The target is the head-tail joining protein from Phyllobacteriaceae: MAKSPLDAMKAQIAKGFKGKLRKGMIRRMVPGTGVDDFGDPVGMVPADFSFEGIRESFDASWAASAGIPSTDVGILVLLGSTAVEPKQGDTVQIEGMWHQVRRVLDIDPAGASMRLQAYEVSAP

The starting binder is a nanobody (VHH): EVQLVESGGGLVQAGGSLRLSCAASGSISNFIAMGWYRQAPGKQRVVVASIVSDGSTLYSNSVKGRFTISRDNAKNTVYLQMNSLKPEDTAVYYCWLLLLGSGSYWGQGTQVTVSS

Folding the sequences together gives this model.
Amino acid sequence: MAKSPLDAMKAQIAKGFKGKLRKGMIRRMVPGTGVDDFGDPVGMVPADFSFEGIRESFDASWAASAGIPSTDVGILVLLGSTAVEPKQGDTVQIEGMWHQVRRVLDIDPAGASMRLQAYEVSAP
Amino acid sequence: EVQLVESGGGLVQAGGSLRLSCAASGSISNFIAMGWYRQAPGKQRVVVASIVSDGSTLYSNSVKGRFTISRDNAKNTVYLQMNSLKPEDTAVYYCWLLLLGSGSYWGQGTQVTVSS
Repeated sequence: MAKSPLDAMKAQIAKGFKGKLRKGMIRRMVPGTGVDDFGDPVGMVPADFSFEGIRESFDASWAASAGIPSTDVGILVLLGSTAVEPKQGDTVQIEGMWHQVRRVLDIDPAGASMRLQAYEVSAP
Repeated sequence: EVQLVESGGGLVQAGGSLRLSCAASGSISNFIAMGWYRQAPGKQRVVVASIVSDGSTLYSNSVKGRFTISRDNAKNTVYLQMNSLKPEDTAVYYCWLLLLGSGSYWGQGTQVTVSS
């Protein structure tokens, strides 16, 4: 069955990443279900979603002109490798380090990958 | 950061040919994909052709057999050879580039106009 042109391009782009990505984890706080031992609603709980991506430093000249703190890094996420789109507020583990997502920088025009701005934090 | 410079657009009669070029500044050794999108008046920007780091190519159905994308690795340049042009190929053609980790970049666009 023929897919849309964008779906075909997403698949093509994913092949270009093959063998170049690391495994990671996106953690998002979501509302829990049910009640605790006292009958009160369970509050926010972590939900973890695996992804493939890569952590890289920003180009220093570009980062300075864009006002990006020197402590921030880029995290590329292959969107087809995860069940959720990362967003501000999520934490992301990749290469053994946890990061707080500061914002989404861009999504490629085929919607295959997303670039995040994030900074290292202690494990949540 | 990387800049993309497009050239080769213009006015051509139906049945004619044009060759678009897109030169990338700086190193693109981390490239994942390069290619061409187009936006016709009043329409959304859509994919025309792409080439991935492993050399594979993709074409939209409307241009298969007529357009050819190619890359000159030594010059960091991608080309779009457009043959058998039709009036419906009239659009602004945009080069785009996807780099590992750095995200995507767009050129300024070059106008292609195909007269009947």

The site combines a helix, bearing target Met9, Gln12, Ile13 and Phe17, with strand and loop residues that include Ile54, Pro109 and Arg115. The nanobody meets it with all three CDR loops and part of its framework. Numbering is sequential along each chain and follows no antibody scheme. All structures and outcomes here are computed predictions about the interface, not measurements. Each variant is built on and compared with the baseline, the best design so far.

## Variant 1: L58Y

Leu58, in CDR2, rests against target Ala8, Met9 and Gln12. With tyrosine in its place, predicted affinity falls sharply. The model cannot place the variant reliably, but a bulky ring with a polar tip probably fits poorly against this stretch of helix.

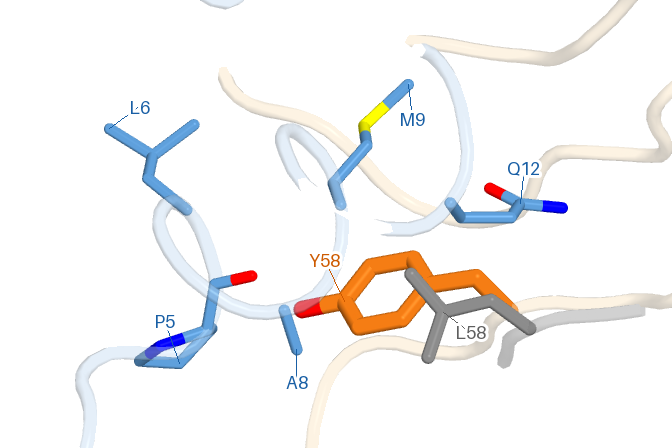
L58Y beside target Ala8, Met9 and Gln12, with the old side chain in gray, the new one in orange and target residues in blue. These views use one predicted model apiece and draw its polar contacts as dashes; the text counts only contacts that most of the models share.

## Variant 2: I51V + T57S

These substitutions each trim a carbon from a CDR2 residue that only grazes target Gln12. Computed binding goes down, and no dependable pose emerges. Such marginal contacts do not explain the loss.

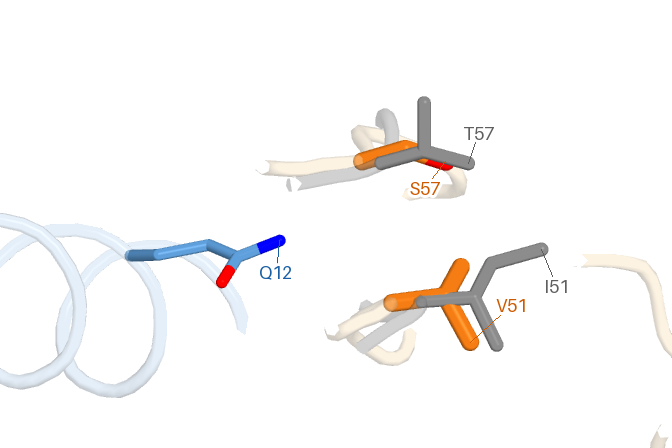
I51V + T57S near target Gln12.

## Variant 3: F31H + I32F + S53R + L100P

In CDR1, Phe31 brushes target Lys20 and Ile32 covers target Gly16 and Phe17. CDR2 Ser53 skims target Gly16 and Lys20, while CDR3 Leu100 lies against target Phe17, Lys20 and Ile54. The variant is far less likely to bind, by the model, and its pose is uncertain. Proline may distort CDR3, or phenylalanine may crowd the helix, but neither effect is isolated.

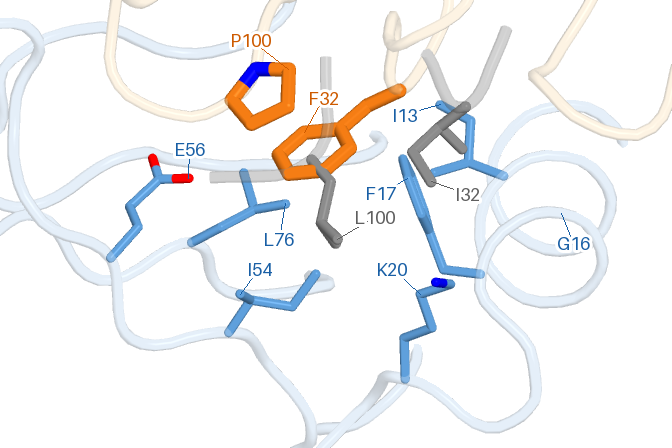
I32F + L100P with target residues including Gly16, Phe17, Lys20 and Ile54.

## Variant 4: L100F

Binder Leu100 now changes alone, where it meets target Phe17, Lys20 and Ile54. Predicted affinity decreases steeply, with no reliable pose. Since phenylalanine is also hydrophobic, size or shape is the likely problem.

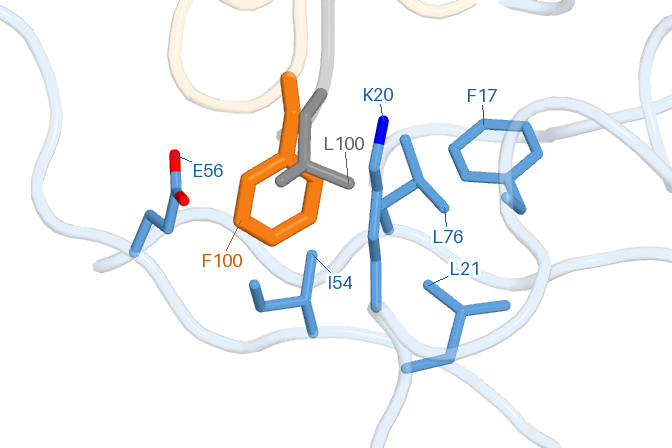
L100F laid onto the earlier design's pose, near target Phe17, Lys20 and Ile54.

## Variant 5: S56D + G101R + S102A + S104H

CDR2 Ser56 has a backbone hydrogen bond to target Gln12, as CDR3 Gly101 and Ser102 do to target Arg115. Binder Ser104 hardly reaches target Asp106, Asp108 and Pro109. The combination outperforms the baseline in silico, and all four substitutions are carried forward.

Binder Asp56 keeps its backbone bond and adds a salt bridge to target Lys15. In CDR3, Arg101 lies against target Glu56 and Ala102 makes a backbone bond to it, replacing the bonds to target Arg115. Binder His104 settles onto the residues that serine only grazed. Binder Glu1 and Leu58 lose touch with target Trp62 and Met9, respectively. Better charge matching and fuller packing could both contribute.

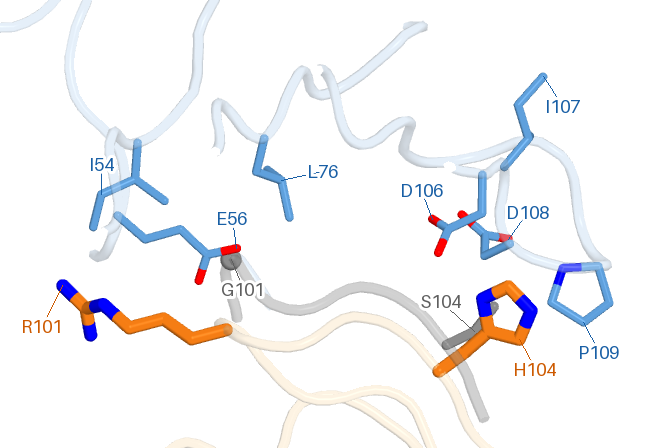
G101R + S104H with target residues including Glu56, Asp106, Asp108 and Pro109.

## Variant 6: L100I

Binder Leu100, still against target Phe17, Lys20 and Ile54, becomes its isomer. Computed binding goes down. Isoleucine keeps the same partners, while binder Ala102 gains a backbone bond to target Arg115 and binder Ser50 loses contact with target Met9. Branching closer to the backbone may nudge the loop, which again suggests that shape matters here.

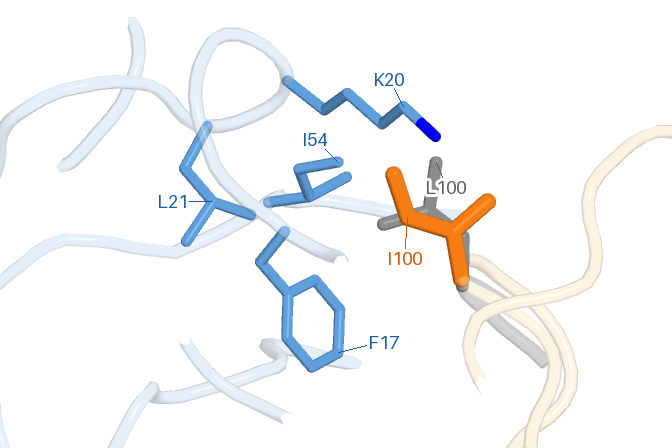
L100I among target Phe17, Lys20, Leu21 and Ile54.

## Variant 7: A102N

CDR3 Ala102 holds target Glu56 through a backbone hydrogen bond. Predicted affinity rises with asparagine, which joins the baseline. The bond persists and no new contact appears, so the reason is unclear, although a small polar side chain may suit this charged surface.

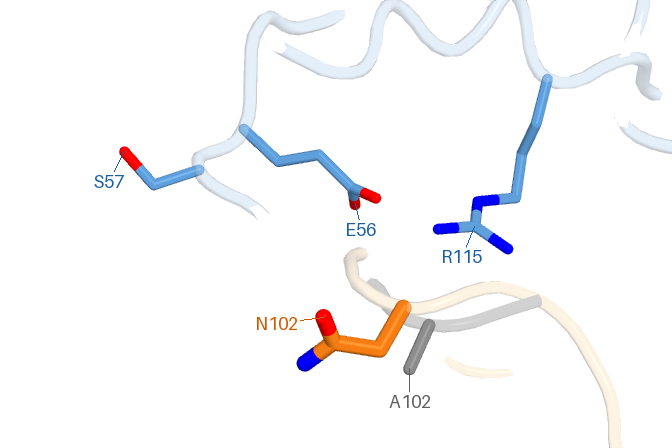
A102N near target Glu56, Ser57 and Arg115.

## Variant 8: A33V + V52T

CDR1 Ala33 scarcely reaches target Ile13, and CDR2 Val52 leans on target Gln12. This variant is more likely to bind, by the model, and becomes the baseline. Binder Val33 now packs against target Ile13, while binder Thr52 stays on Gln12. Target Met9 regains binder Leu58 but loses framework Tyr37 and Val47. Valine plausibly fills a hydrophobic gap and threonine may suit its polar neighbor, though their shares cannot be separated.

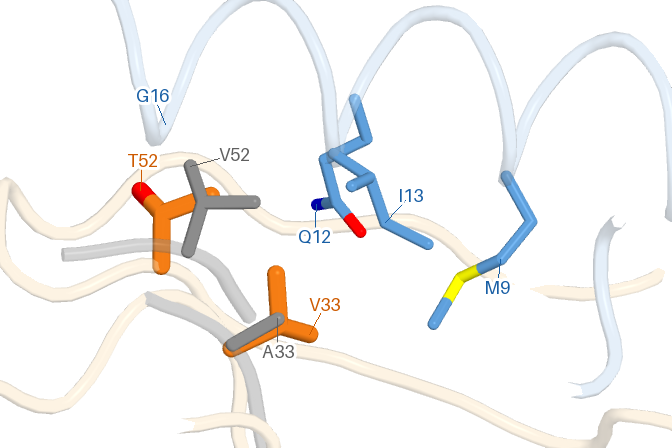
A33V + V52T facing target Met9, Gln12, Ile13 and Gly16.

## Variant 9: V33Y + L98Y + N102A + H104S

Binder Val33 and Leu98 share target Ile13, and Leu98 also meets target Phe17. The other two substitutions are reversions, at binder Asn102, backbone-bonded to target Glu56, and binder His104, on target Asp108 and Pro109. Computed binding goes down heavily, leaving no trustworthy pose. Two tyrosines probably overfill the hydrophobic center, and the reversions may add to the cost.

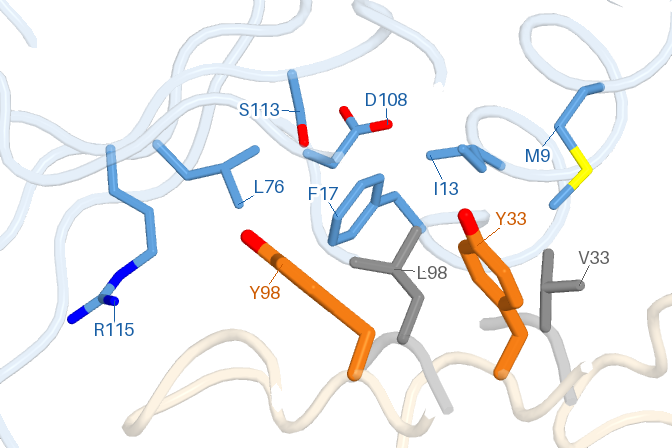
V33Y + L98Y with target residues including Met9, Ile13 and Phe17.

## Variant 10: N102Y

CDR3 Asn102, with its backbone bond to target Glu56, gives way to a large aromatic residue. The variant underperforms in silico. Tyrosine retains the bond, so the contacts leave the decline unexplained.

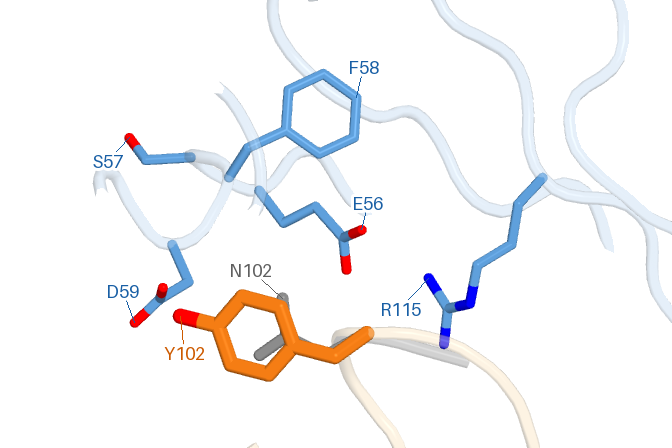
N102Y beside target Glu56, Ser57, Phe58, Asp59 and Arg115.

## Variant 11: N102H

Histidine replaces the same binder asparagine opposite target Glu56. Predicted affinity is essentially unchanged, and the baseline keeps Asn102. The backbone bond survives once more. Taken together, the variants here suggest a preference for a medium-sized polar side chain over alanine or tyrosine.

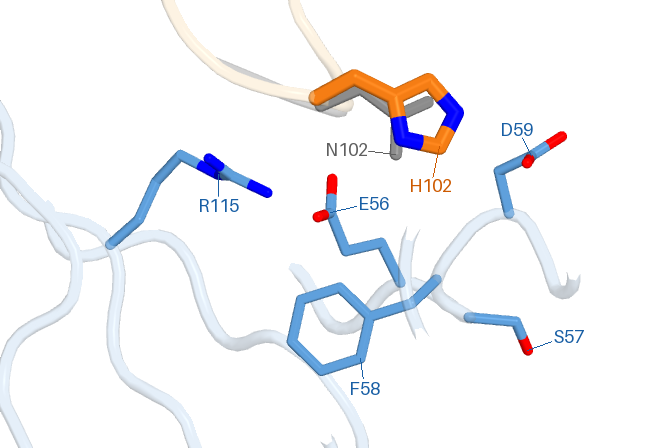
N102H beside target Glu56, Ser57, Phe58, Asp59 and Arg115.

## Variant 12: G103R

Gly103, in CDR3, makes only glancing contact with target Glu56 and Arg115. Arginine here makes the nanobody much less likely to bind, by the model. The new side chain reaches target Trp62, and binder Asn102 gains a backbone bond to target Arg115. The loop may need glycine's flexibility, or the added positive charge may sit badly near that target arginine.

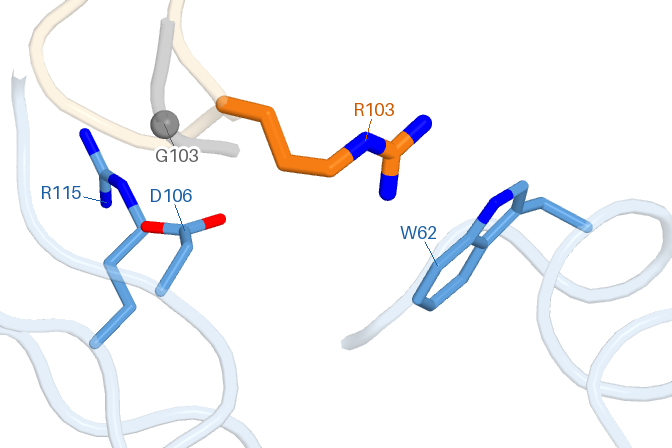
G103R with target Trp62, Asp106 and Arg115.

## Variant 13: L58A + R101T

Binder Leu58 spans target Ala8, Met9 and Gln12. In the current baseline, binder Arg101 lies along target Ile54 and Glu56 and hydrogen-bonds to the backbone of target Arg55. With both shortened, predicted affinity decreases. Of those target partners, Ala58 retains only Gln12 and Thr101 only Glu56. Framework Tyr37 and Val47 return to target Met9, while binder Leu100 leaves target Lys20. Lost reach at either position could account for the result.

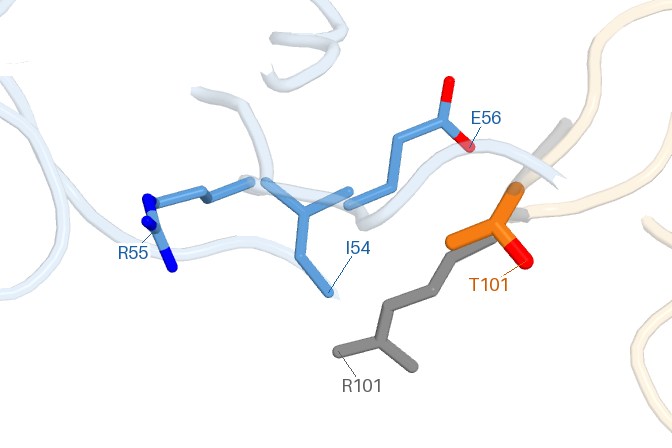
R101T against target Ile54, Arg55 and Glu56.

## Variant 14: I32P + S50G + S53Q + L58W

Binder Ile32 covers target Gly16 and Phe17. In CDR2, Ser50 touches target Met9 and hydrogen-bonds to target Gln12, Ser53 now bonds to target Lys20, and Leu58 rests on target Ala8, Met9 and Gln12. The variant underperforms by a wide margin in silico and cannot be placed with confidence. Tryptophan may crowd the helix, as suspected for L58Y, while proline and glycine could unsettle the binder's backbone.

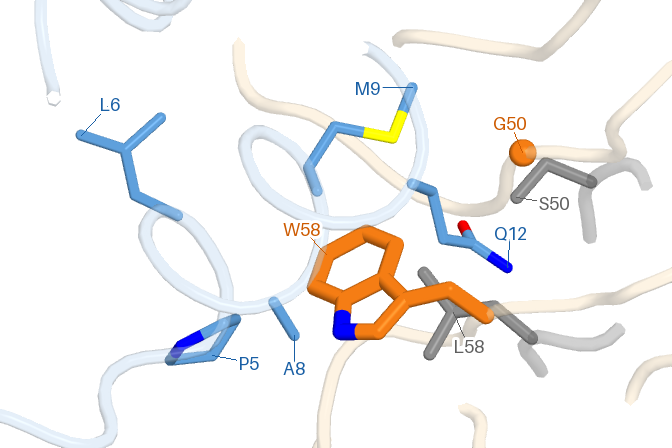
S50G + L58W with target residues including Ala8, Met9 and Gln12.

## Variant 15: R101G

This reversion removes the CDR3 side chain that engages target Ile54, Glu56 and the Arg55 backbone. Predicted affinity falls. Glycine only skims the surface, and binder Trp96 loses target Ile13, although binder Asn102 picks up a backbone bond to target Arg115. The single substitution shows that arginine contributes in this baseline, probably through its reach and its positive charge beside target Glu56.

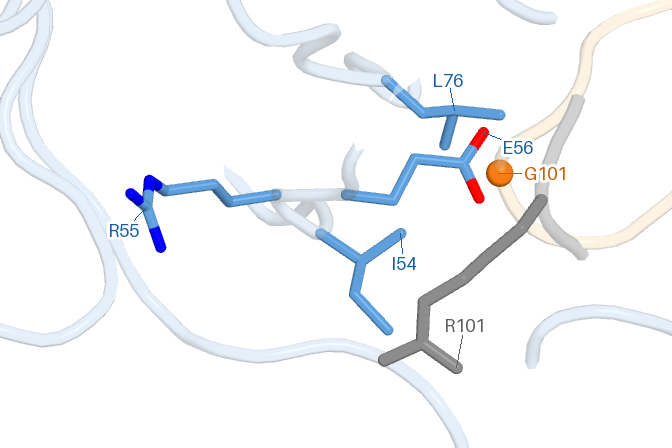
R101G near target Ile54, Arg55, Glu56 and Leu76.

## Variant 16: L58I + L99A

CDR2 Leu58 contacts target Ala8, Met9 and Gln12, whereas CDR3 Leu99 just brushes target Phe17. Computed binding goes down. Both replacements keep those partners, but their neighbors rearrange. Binder Val33 gains target Gln12, and binder Val47 gains target Leu6 and Met9. Binder Trp96 loses target Ile13, and binder Leu100 loses target Lys20 and Ile54. Looser CDR3 packing may outweigh the gains, and either substitution could be responsible.

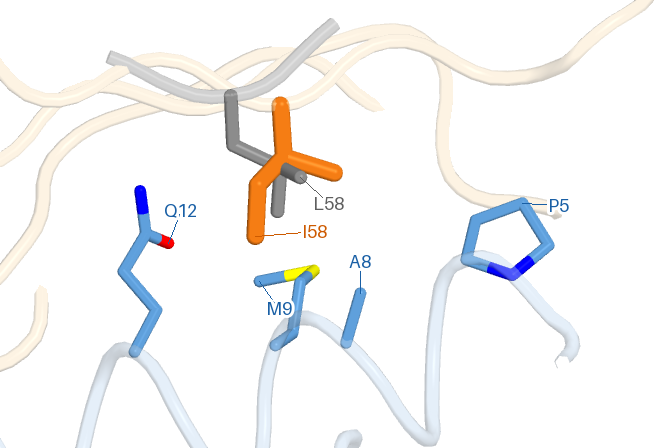
L58I beside target Pro5, Ala8, Met9 and Gln12.

## Variant 17: D56S

CDR2 Asp56 still has its backbone bond to target Gln12, though its salt bridge to target Lys15 is absent from the current baseline. On returning to serine, predicted affinity increases, and the substitution is kept. Ser56 preserves the backbone bond and hydrogen-bonds to target Lys15. Binder Ser50 adds a backbone bond to target Gln12 and binder Thr52 reaches target Gly16, while binder Leu100 loses target Lys20. The smaller, neutral residue may let CDR2 sit closer to the helix. A substitution inherited from a successful combination can therefore be worth retesting alone.

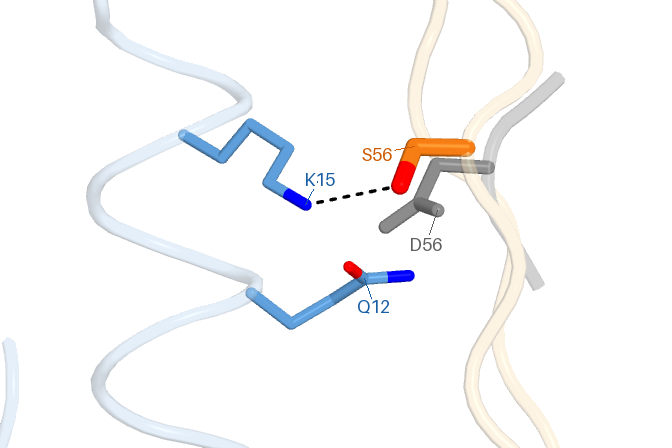
D56S with target Gln12 and Lys15.

## The final design and what the predictions favor

The best design overall is variant 17: EVQLVESGGGLVQAGGSLRLSCAASGSISNFIVMGWYRQAPGKQRVVVASITSDGSTLYSNSVKGRFTISRDNAKNTVYLQMNSLKPEDTAVYYCWLLLLRNGHYWGQGTQVTVSS

It differs from the start by A33V + V52T + G101R + S102N + S104H. By the model, it is far more likely to bind than the starting nanobody, and its interface is predicted with confidence.

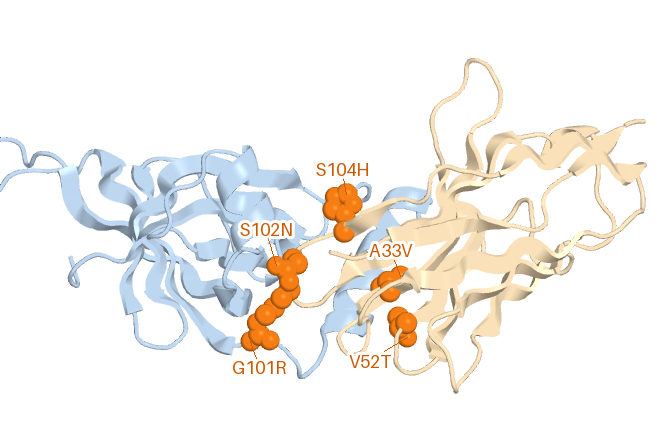
The whole final complex, with the target in pale blue, the binder in pale orange and side chains that differ from the start as orange spheres.

The predictions favor a closely fitted hydrophobic center, with binder Ile32, Val33, Leu58, Trp96, Leu98 and Leu100 covering target Met9, Ile13 and Phe17. Leucine fares best among the residues tried at binder positions 58 and 100. Alongside this center, the small polar CDR2 residues Ser50, Thr52, Ser53 and Ser56 suit target Gln12, Lys15 and Lys20.

In CDR3, the model prefers arginine at 101, asparagine or histidine at 102 and glycine at 103, all near target Glu56. Binder His104 joins Tyr37, Trp96 and Trp106 around target Pro109, although its own benefit is never isolated. Backbone bonds to target Arg115 look like a poor goal, since they reappear only in variants that underperform in silico.

The predictions argue against shortening binder Arg101, putting arginine at 103, or introducing aromatic rings at 58 and 100. Rings at 32, 33 and 98 and prolines at 32 and 100 also look risky, though that evidence comes only from combined substitutions.